# Tuning an antibody against a Rhizobium DUF6455 protein

The starting design is an antibody Fv that sits against the helices of a DUF6455 family protein from Rhizobium.

Target: MSILNYFIRVNEHAMLLEAMTAKLGLTAHLEELPDHRNVMKRAGQRCLACSRPHDCADWLEDNDEPEQAPRFCRNRDLFARMRDQMLADQAAQNSL

Starting design: VH: EVQLVESGGGLVQPGGSLRLSCAASEFQLSYNNESWVRQAPGKGLEWVSVIFFFGLPLYADSVKGRFTISRDNSKNTLYLQMNSLRAEDTGVYYCARAEEHRFLYWGQGTLVTVSS VL: DIQMTQSPSSLSASVGDRVTITCQASQDIGNYLNWYQQKPGKAPKLLIFDATKLRTGVPSRFSASGSGTDFTFTISSLQPEDIATYYCHQGLSPSATFGQGTRLEIK

Predicted complex (target, then binder):
Amino acid sequence: MSILNYFIRVNEHAMLLEAMTAKLGLTAHLEELPDHRNVMKRAGQRCLACSRPHDCADWLEDNDEPEQAPRFCRNRDLFARMRDQMLADQAAQNSL
Amino acid sequence: EVQLVESGGGLVQPGGSLRLSCAASEFQLSYNNESWVRQAPGKGLEWVSVIFFFGLPLYADSVKGRFTISRDNSKNTLYLQMNSLRAEDTGVYYCARAEEHRFLYWGQGTLVTVSS
Amino acid sequence: DIQMTQSPSSLSASVGDRVTITCQASQDIGNYLNWYQQKPGKAPKLLIFDATKLRTGVPSRFSASGSGTDFTFTISSLQPEDIATYYCHQGLSPSATFGQGTRLEIK
């Protein structure tokens, strides 16, 4: 892989990770996590290892308000845990 | 509104070193890639380095091995350590934050002059 | 690196004139092209992103078009405050490349 192609790949994956986080409605919840920078650092490393950026881009375009990341996403389990925690926090807040 | 303020520029002899800093007005900007872009006197803009929010640094060939980009998240501050400076490194150094594929926020720049 | 060739390098025009600046990429960059305005002694300012989209607050006299390798930036009716250098920028690669700039002056 050429250095230019590697740079383009890195840039593309960074944007797809940001878009996926926003698409799943997790941006605000992530910013509330005490360790969010390290969470996103590790998420970025997983995403950079992903070989399916075009499938990810297509999925993002094809899905409007998804509740779950696609099964091929290497951050699928992370996003699921974040969403479960977000819903649990909302339920606790509503019961007060 | 994010405000970026560069500092650390000055006059230095060839072979010398400087460390530039870029302080941001807001904490917790988690997803912005941060870059240094320079401009020689009377010349155009030249990208120097970027650090991605997940910690990966990339460098222009002209500075690779001499410059090191780093970030202190606790201080919301971007750094550029410049070693083995050359006359052609002279210019105004801007820090910039990218949102997606574009530089949305720019500092006002700090002047670096490398001369005998 | 992706080379960005910007034309013209300088331009002199009268208030009210239509001004056109072009930018050509050495390879297909899709719509990942941005336009910046830099006034003397100031930092660059983003005007147009994704080849055609105006940043909020940018006057409607500014517009841009193109995709792939050929891009155009237009000021429909030049105003005195538009004196600046304009740069195109490819955002496909993080090794950002800028056009050499177009210095715009008022006659």
């Amino acid at each position: 892989m050429s250095i230019l192609n590697y740079f383009i790949r890195v840039n593309e994956h960074a944007m797809l990770l940001e878009a996926m986080t926003a698409k799943l409605g997790l941006t605000a919840h992530l910013e509330e996590l005490p360790d969010h920078r390290n969470v996103m650092k590790r998420a970025g490393q997983r995403c950079l290892a992903c070989s399916r950026p075009h499938d990810c881009a297509d999925w993002l375009e094809d899905n409007d308000e998804p509740e779950q990341a696609p099964r091929f996403c290497r951050n699928r389990d992370l996003f699921a845990r974040m969403r479960d925690q977000m819903l649990a926090d909302q339920a606790a807040q509503n019961s007060l | 509104e994010v405000q970026l303020v560069e500092s650390g520029g000055g006059l230095v002899q060839p072979g010398g070193s400087l460390r530039l800093s870029c302080a941001a007005s807001e904490f917790q900007l988690s997803y912005n890639n941060e870059s240094w872009v320079r401009q020689a006197p009377g010349k155009g803009l030249e990208w120097v380095s970027v650090i991605f929010f997940f910690g990966l640094p990339l460098y222009a060939d002209s500075v690779k091995g001499r410059f090191t980009i780093s970030r202190d998240n606790s201080k919301n501050t971007l750094y550029l350590q410049m070693n083995s400076l050359r006359a052609e490194d002279t210019g105004v150094y801007y820090c910039a934050r990218a949102e997606e594929h574009r530089f949305l926020y720019w500092g006002q720049g700090t002047l670096v002059t490398v001369s005998s | 690196d992706i080379q960005m060739t910007q034309s013209p390098s300088s331009l002199s025009a009268s208030v009210g004139d239509r001004v056109t600046i072009t930018c050509q990429a050495s390879q297909d960059i899709g719509n990942y092209l941005n336009w910046y305005q830099q006034k003397p002694g100031k930092a660059p300012k983003l005007l147009i992103f994704d080849a055609t989209k105006l940043r909020t607050g940018v006057p409607s006299r500014f517009s841009a078009s193109g995709s792939g390798t050929d891009f155009t930036f237009t000021i429909s009716s030049l105003q005195p405050e538009d004196i600046a250098t304009y740069y195109c920028h490819q955002g496909l690669s993080p090794s950002a490349t800028f056009g050499q700039g177009t210095r715009l002056e008022i006659k």

Numbering runs sequentially along each chain, and antibody residues carry a VH or VL prefix. All structures and binding effects here are computed predictions, not measurements.

VH F52, VH F53 and VH F54 gather around target A14, while VH Y31 rests on target L30 and M40. VH L58, VL P94 and VL S95 meet target F7. Target N11 forms hydrogen bonds with VH H101 and the backbones of VL G91 and VL L92. This design is the first baseline, the running best against which each candidate is compared.

## VH H101->L + VL L92->Y + VL P94->L

What happens when these neighbours of target N11 change together? The candidate is predicted to weaken binding. Leucine cannot reproduce the side-chain hydrogen bonding of VH H101, and tyrosine adds bulk beside target I8. Either could matter, but no reliable pose emerges to show the new contacts.

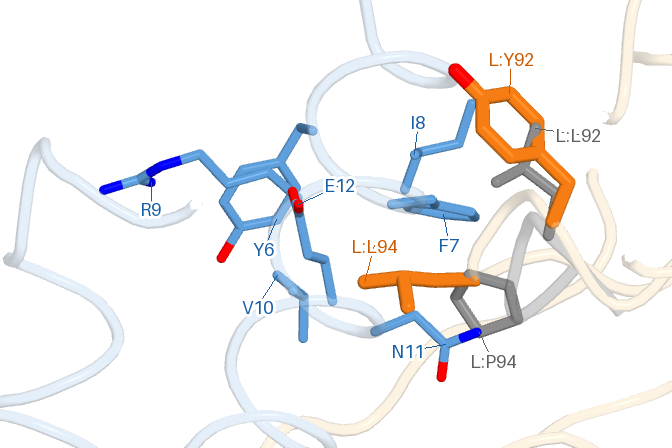
VL L92->Y + VL P94->L overlaid on the baseline pose near target F7, I8 and N11, with old side chains gray, new ones orange and target residues blue. Throughout, dashed lines are the polar contacts of just the one model drawn; the text follows the consensus of the predictions, so the two can differ.

## VL P94->D

How does aspartate fare in place of this proline? Predicted binding weakens sharply. Proline lies against target F7 and N11, whereas the candidate cannot be placed with confidence. Burying a negative charge beside an aromatic ring is a plausible cost.

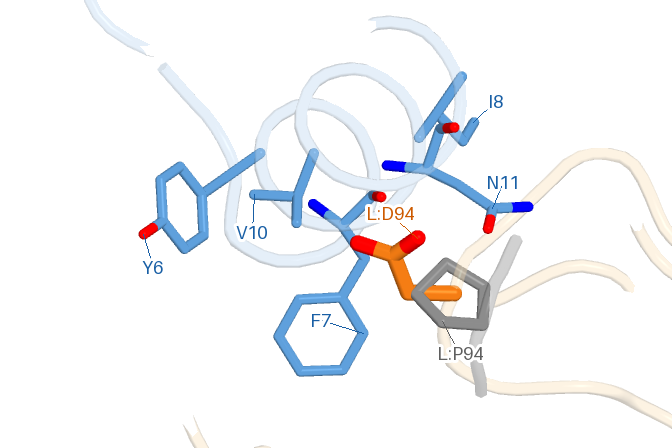
VL P94->D overlaid on the baseline pose near target F7 and N11.

## VH F54->W

What does a larger aromatic ring do here? It is predicted to weaken binding greatly. Phenylalanine fits among target V10, A14, K41 and G44. Tryptophan's placement is uncertain, but its fused rings may be the wrong shape for that space.

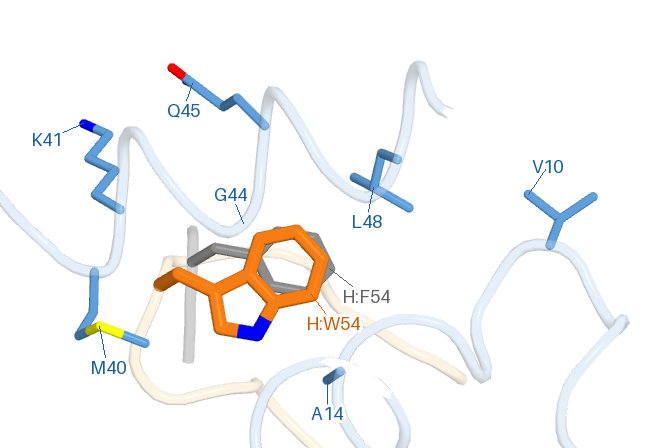
VH F54->W with target V10, A14, K41 and G44.

## VH F52->I + VH L56->I + VH H101->Y

What follows from two isoleucines and a tyrosine? Binding is expected to weaken substantially. In the baseline, VH F52 and VH L56 share target V10, and VH H101 bonds to target N11. Isoleucine branches close to the backbone and may pack differently, though without a dependable pose the cause stays open.

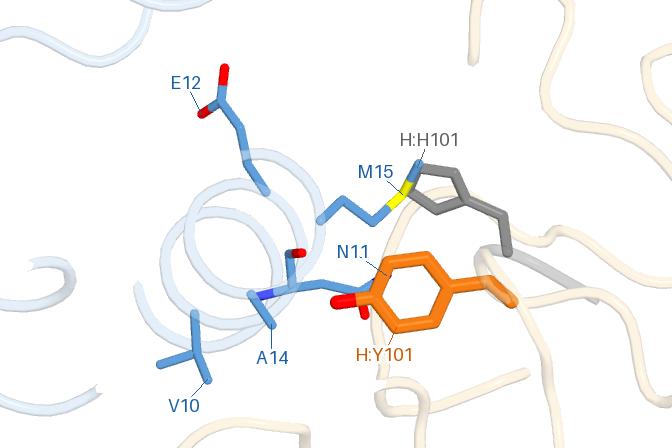
VH H101->Y overlaid on the baseline pose near target N11 and M15.

## VL S95->Q

Does a longer polar side chain change anything? Yes, it is predicted to weaken binding. Glutamine touches target F7 just as serine does, but the backbones of VL G91 and VL L92 lose their hydrogen bonds to target N11. The extra length probably nudges the loop, so a replacement can keep its own contact while costing its neighbours theirs.

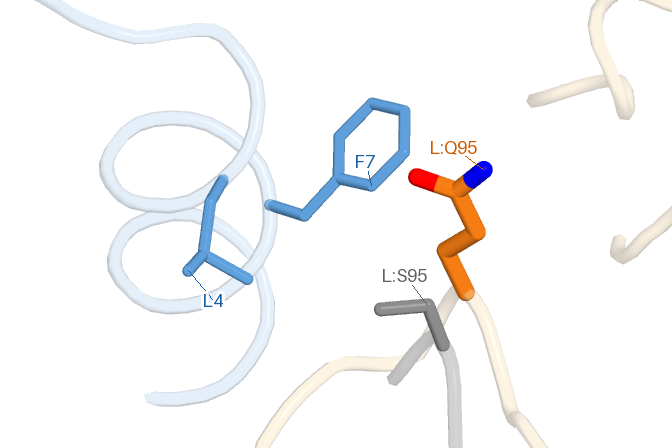
VL S95->Q with target L4 and F7.

## VH F54->V

How does a smaller hydrophobic residue compare? Valine is predicted to weaken binding severely. Its contacts are unresolved, but it is probably too short to span target A14 and G44 as phenylalanine does. Together with the tryptophan result, this suggests a site selective for size and shape.

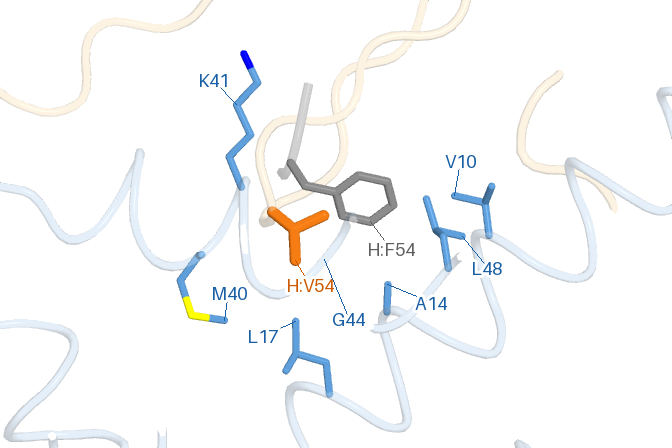
VH F54->V with target V10, A14 and G44.

## VH F52->Q + VH E100->L + VL P94->T

What if polar and nonpolar side chains are redistributed? The prediction is much weaker binding. The candidate gives up a ring on target V10, N11 and A14, a glutamate on target M15 and a proline on target F7. It has no trustworthy pose, and the effects cannot be separated.

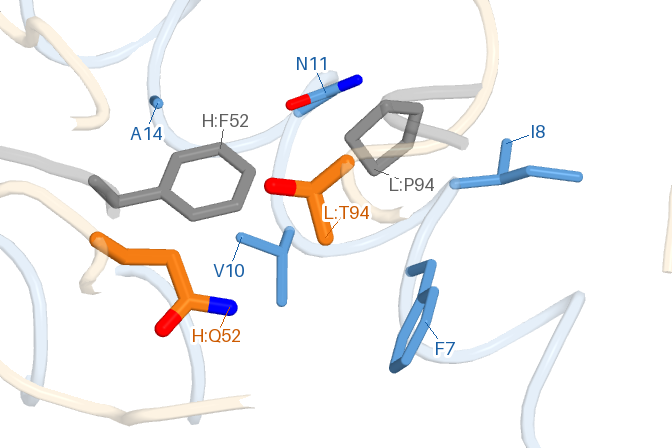
VH F52->Q + VL P94->T with target F7, V10, N11 and A14.

## VH L58->F

What comes of trading this leucine for a ring? The replacement is predicted to weaken binding. Leucine nestles against target F7. Aromatic rings can pair well, but they need room and a suitable angle, which may be lacking here; the new arrangement is too uncertain to tell.

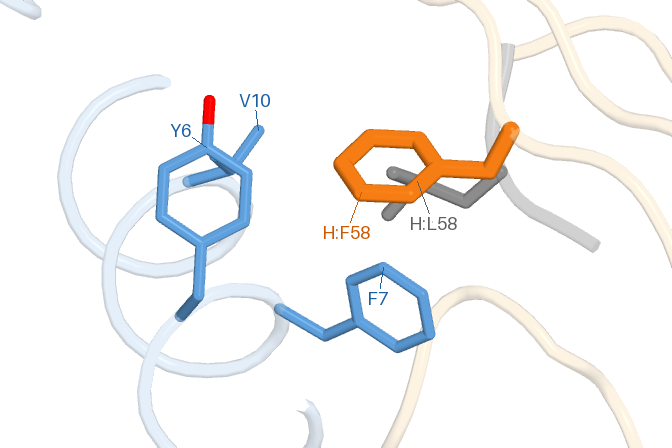
VH L58->F with target Y6, F7 and V10.

## VH Y31->R + VL P94->L + VL S95->Y

Where do a positive charge and two bulkier residues lead? They are predicted to weaken binding greatly. VH Y31 lies on target L30 and M40, a nonpolar patch that may suit arginine poorly. Leucine and tyrosine could also crowd target F7, which proline and serine both touch. With the new contacts undetermined, both explanations are tentative.

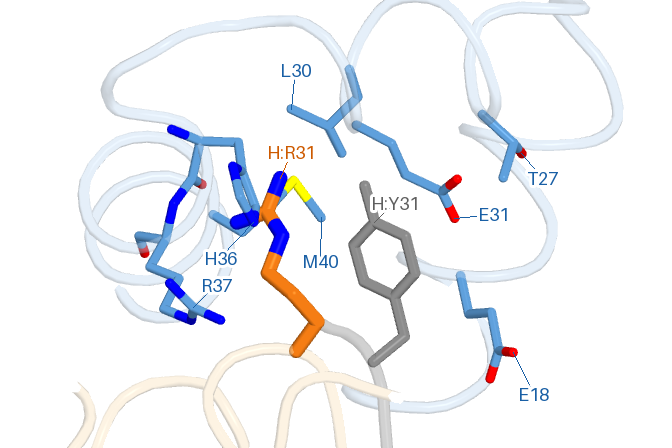
VH Y31->R overlaid on the baseline pose near target L30, R37 and M40.

## VL G91->Y

What happens when glycine gains a side chain? Predicted binding becomes far weaker. In the baseline, its backbone bonds to target N11. Glycine fits tight spaces and allows unusual backbone angles, so tyrosine may distort the loop, although the candidate's geometry remains unclear.

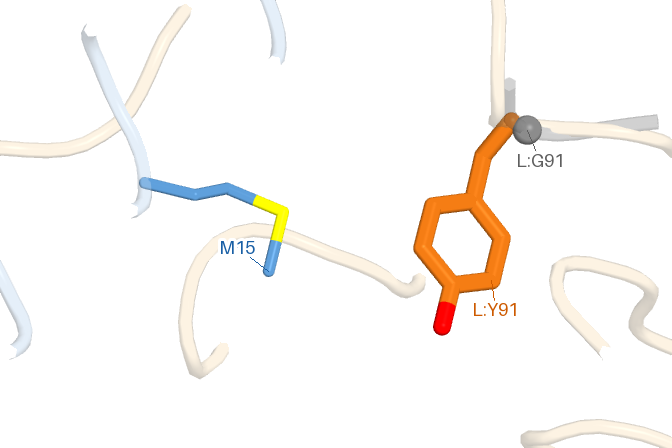
VL G91->Y overlaid on the baseline pose near target M15.

## VH Q28->P + VH L58->F + VL L92->H

How does phenylalanine at VH 58 fare alongside proline and histidine? Modelled binding weakens markedly. VH Q28 only grazes target H36 and R37, while VL L92 covers target I8. The loss exceeds that from VH L58->F alone, perhaps through a constrained loop or poorer hydrophobic packing, but no firm pose settles it.

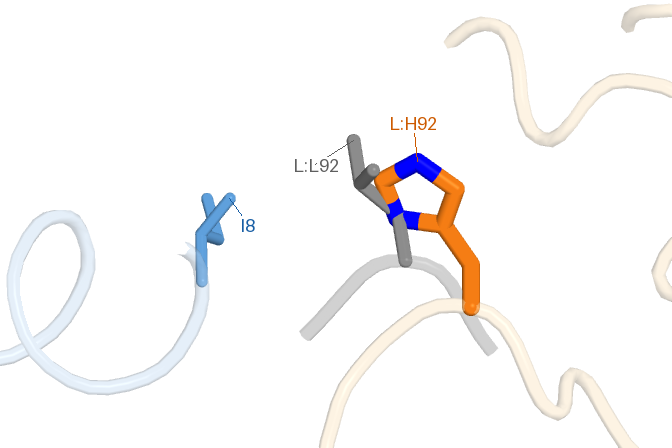
VL L92->H with target I8.

## VH Q28->R + VH H101->R + VL P94->S

What follows from two arginines and a serine? This candidate is predicted to strengthen binding, and it becomes the baseline. VL S94 keeps proline's contact with target F7 and adds hydrogen bonds to the target backbone at F7 and N11. Unlike proline, serine has a backbone NH and a hydroxyl that can donate such bonds.

VH R101 stays on target M15 but loses histidine's bond to target N11. VH R28 brushes target E31 instead of H36 and R37, while neighbouring VH L29 gains a contact with target T27 and a backbone hydrogen bond to target E31. The new bonds may explain the gain, but no single replacement can take the credit.

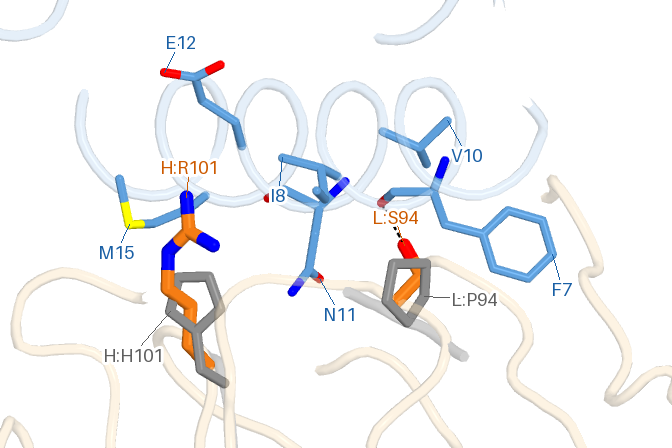
VL P94->S + VH H101->R with target F7, N11 and M15.

## VH Y31->F

What does removing one hydroxyl do? Binding is predicted to strengthen, so the replacement joins the baseline. In the preceding baseline, tyrosine touches target E18 and T21. Phenylalanine keeps both and also reaches target L17, T27, L30 and M40. Without a polar tip to satisfy, the ring can probably settle deeper into this largely nonpolar patch. That appears to outweigh VH L29 losing its recent contacts with target T27 and E31.

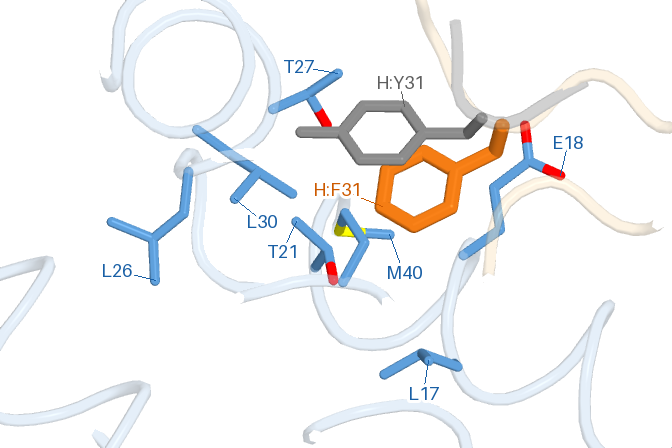
VH Y31->F with target L17, E18, T21, T27, L30 and M40.

## VH F31->L + VH Y59->F + VL Y32->N

What if three aromatic positions change at once? The combination is predicted to weaken binding sharply. Of the broad patch under VH F31, leucine retains only target E18. VH 59 skims target F7 with either ring, and VL N32 lacks tyrosine's faint touch on target M15. Elsewhere, VH F52 loses its packing against target N11, VH L58 against target V10, and VL S94 against target F7. The vacated patch is a likely contributor, though VH F31->L is not tested alone.

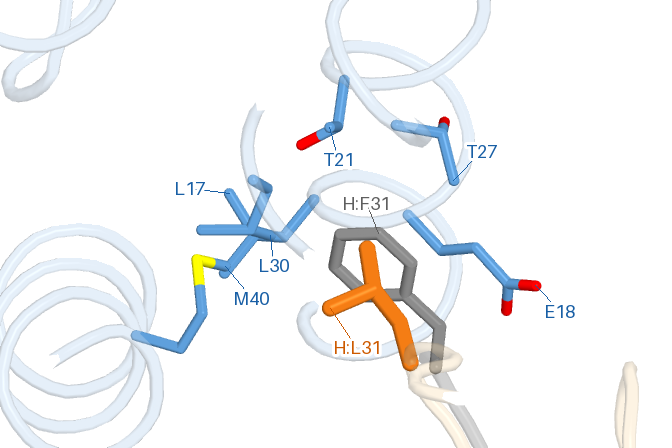
VH F31->L with target L17, E18, L30 and M40.

## VH L29->G + VH F31->R + VH F53->L

How do glycine, arginine and leucine fare in these loops? Much weaker binding is expected. In the baseline, VH L29 leans on target H36, while VH F31 and VH F53 share target L17 and M40. Exchanging those rings for a charge and a smaller side chain may break up the hydrophobic cluster, and glycine may loosen its loop. The candidate is not positioned reliably enough to confirm either idea.

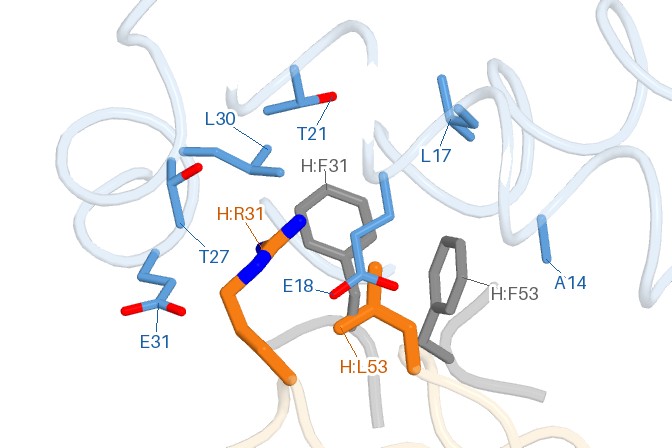
VH F31->R + VH F53->L with target A14, L17, E18 and L30.

## VH R28->Y + VH Y59->R + VL S94->P

What happens when proline returns alongside two VH replacements? Predicted binding is essentially unchanged, and the baseline stays. VH R28 by now forms a salt bridge with target E32, whereas tyrosine finds no lasting partner. VH 59 remains at the fringe of target F7. Proline rests on target F7 and N11 without serine's hydrogen bonds. The backbone bonds from VL G91 and VL L92 to target N11 also disappear, as does VH L58's contact with target V10. These losses do not explain the level outcome, and they caution against treating any one polar bond as essential.

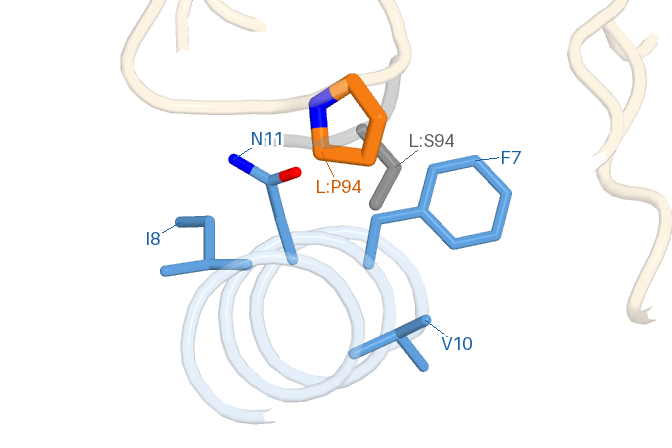
VL S94->P with target F7 and N11.

## The resulting design and what the target wants

The best design carries VH Q28->R + VH Y31->F + VH H101->R + VL P94->S. It has a confidently modelled interface and is predicted to bind far more strongly than the start.

Final design: VH: EVQLVESGGGLVQPGGSLRLSCAASEFRLSFNNESWVRQAPGKGLEWVSVIFFFGLPLYADSVKGRFTISRDNSKNTLYLQMNSLRAEDTGVYYCARAEERRFLYWGQGTLVTVSS VL: DIQMTQSPSSLSASVGDRVTITCQASQDIGNYLNWYQQKPGKAPKLLIFDATKLRTGVPSRFSASGSGTDFTFTISSLQPEDIATYYCHQGLSSSATFGQGTRLEIK

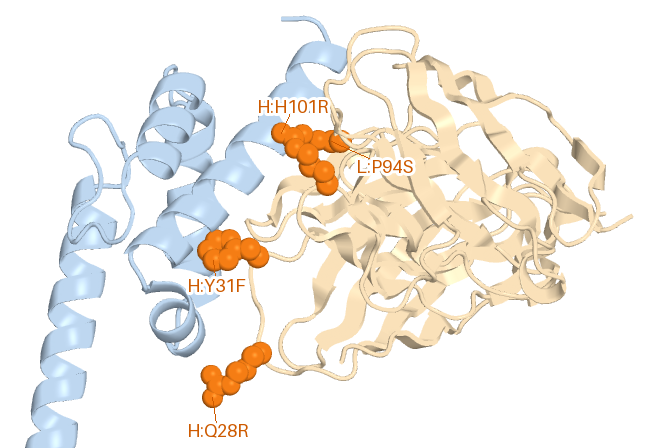
The whole final complex, with the target pale blue, the antibody pale orange and side chains that differ from the start as orange spheres.

The predictions favor phenylalanines at VH 31, 52, 53 and 54, covering the target's nonpolar surface around V10, A14, L17, L30, M40 and L48. Single replacements support this most directly at VH 31, where phenylalanine outperforms tyrosine, and at VH 54, where it outperforms both tryptophan and valine.

Around target F7, I8 and N11, they favor modestly sized side chains: leucine at VH 58 and VL 92, glycine at VL 91, serine or proline at VL 94, and serine at VL 95. In the final design, this VL loop bonds to target F7 and N11 through its backbone. Arginine fits at VH 28 beside target E32 and at VH 101 against target M15, although neither benefit is isolated.

The predictions argue against a negative charge at VL 94, extra bulk at VH 58, VL 91 or VL 95, and resizing VH F54. On the less direct evidence of combined replacements, they also discourage giving up the rings at VH 31, 52 and 53.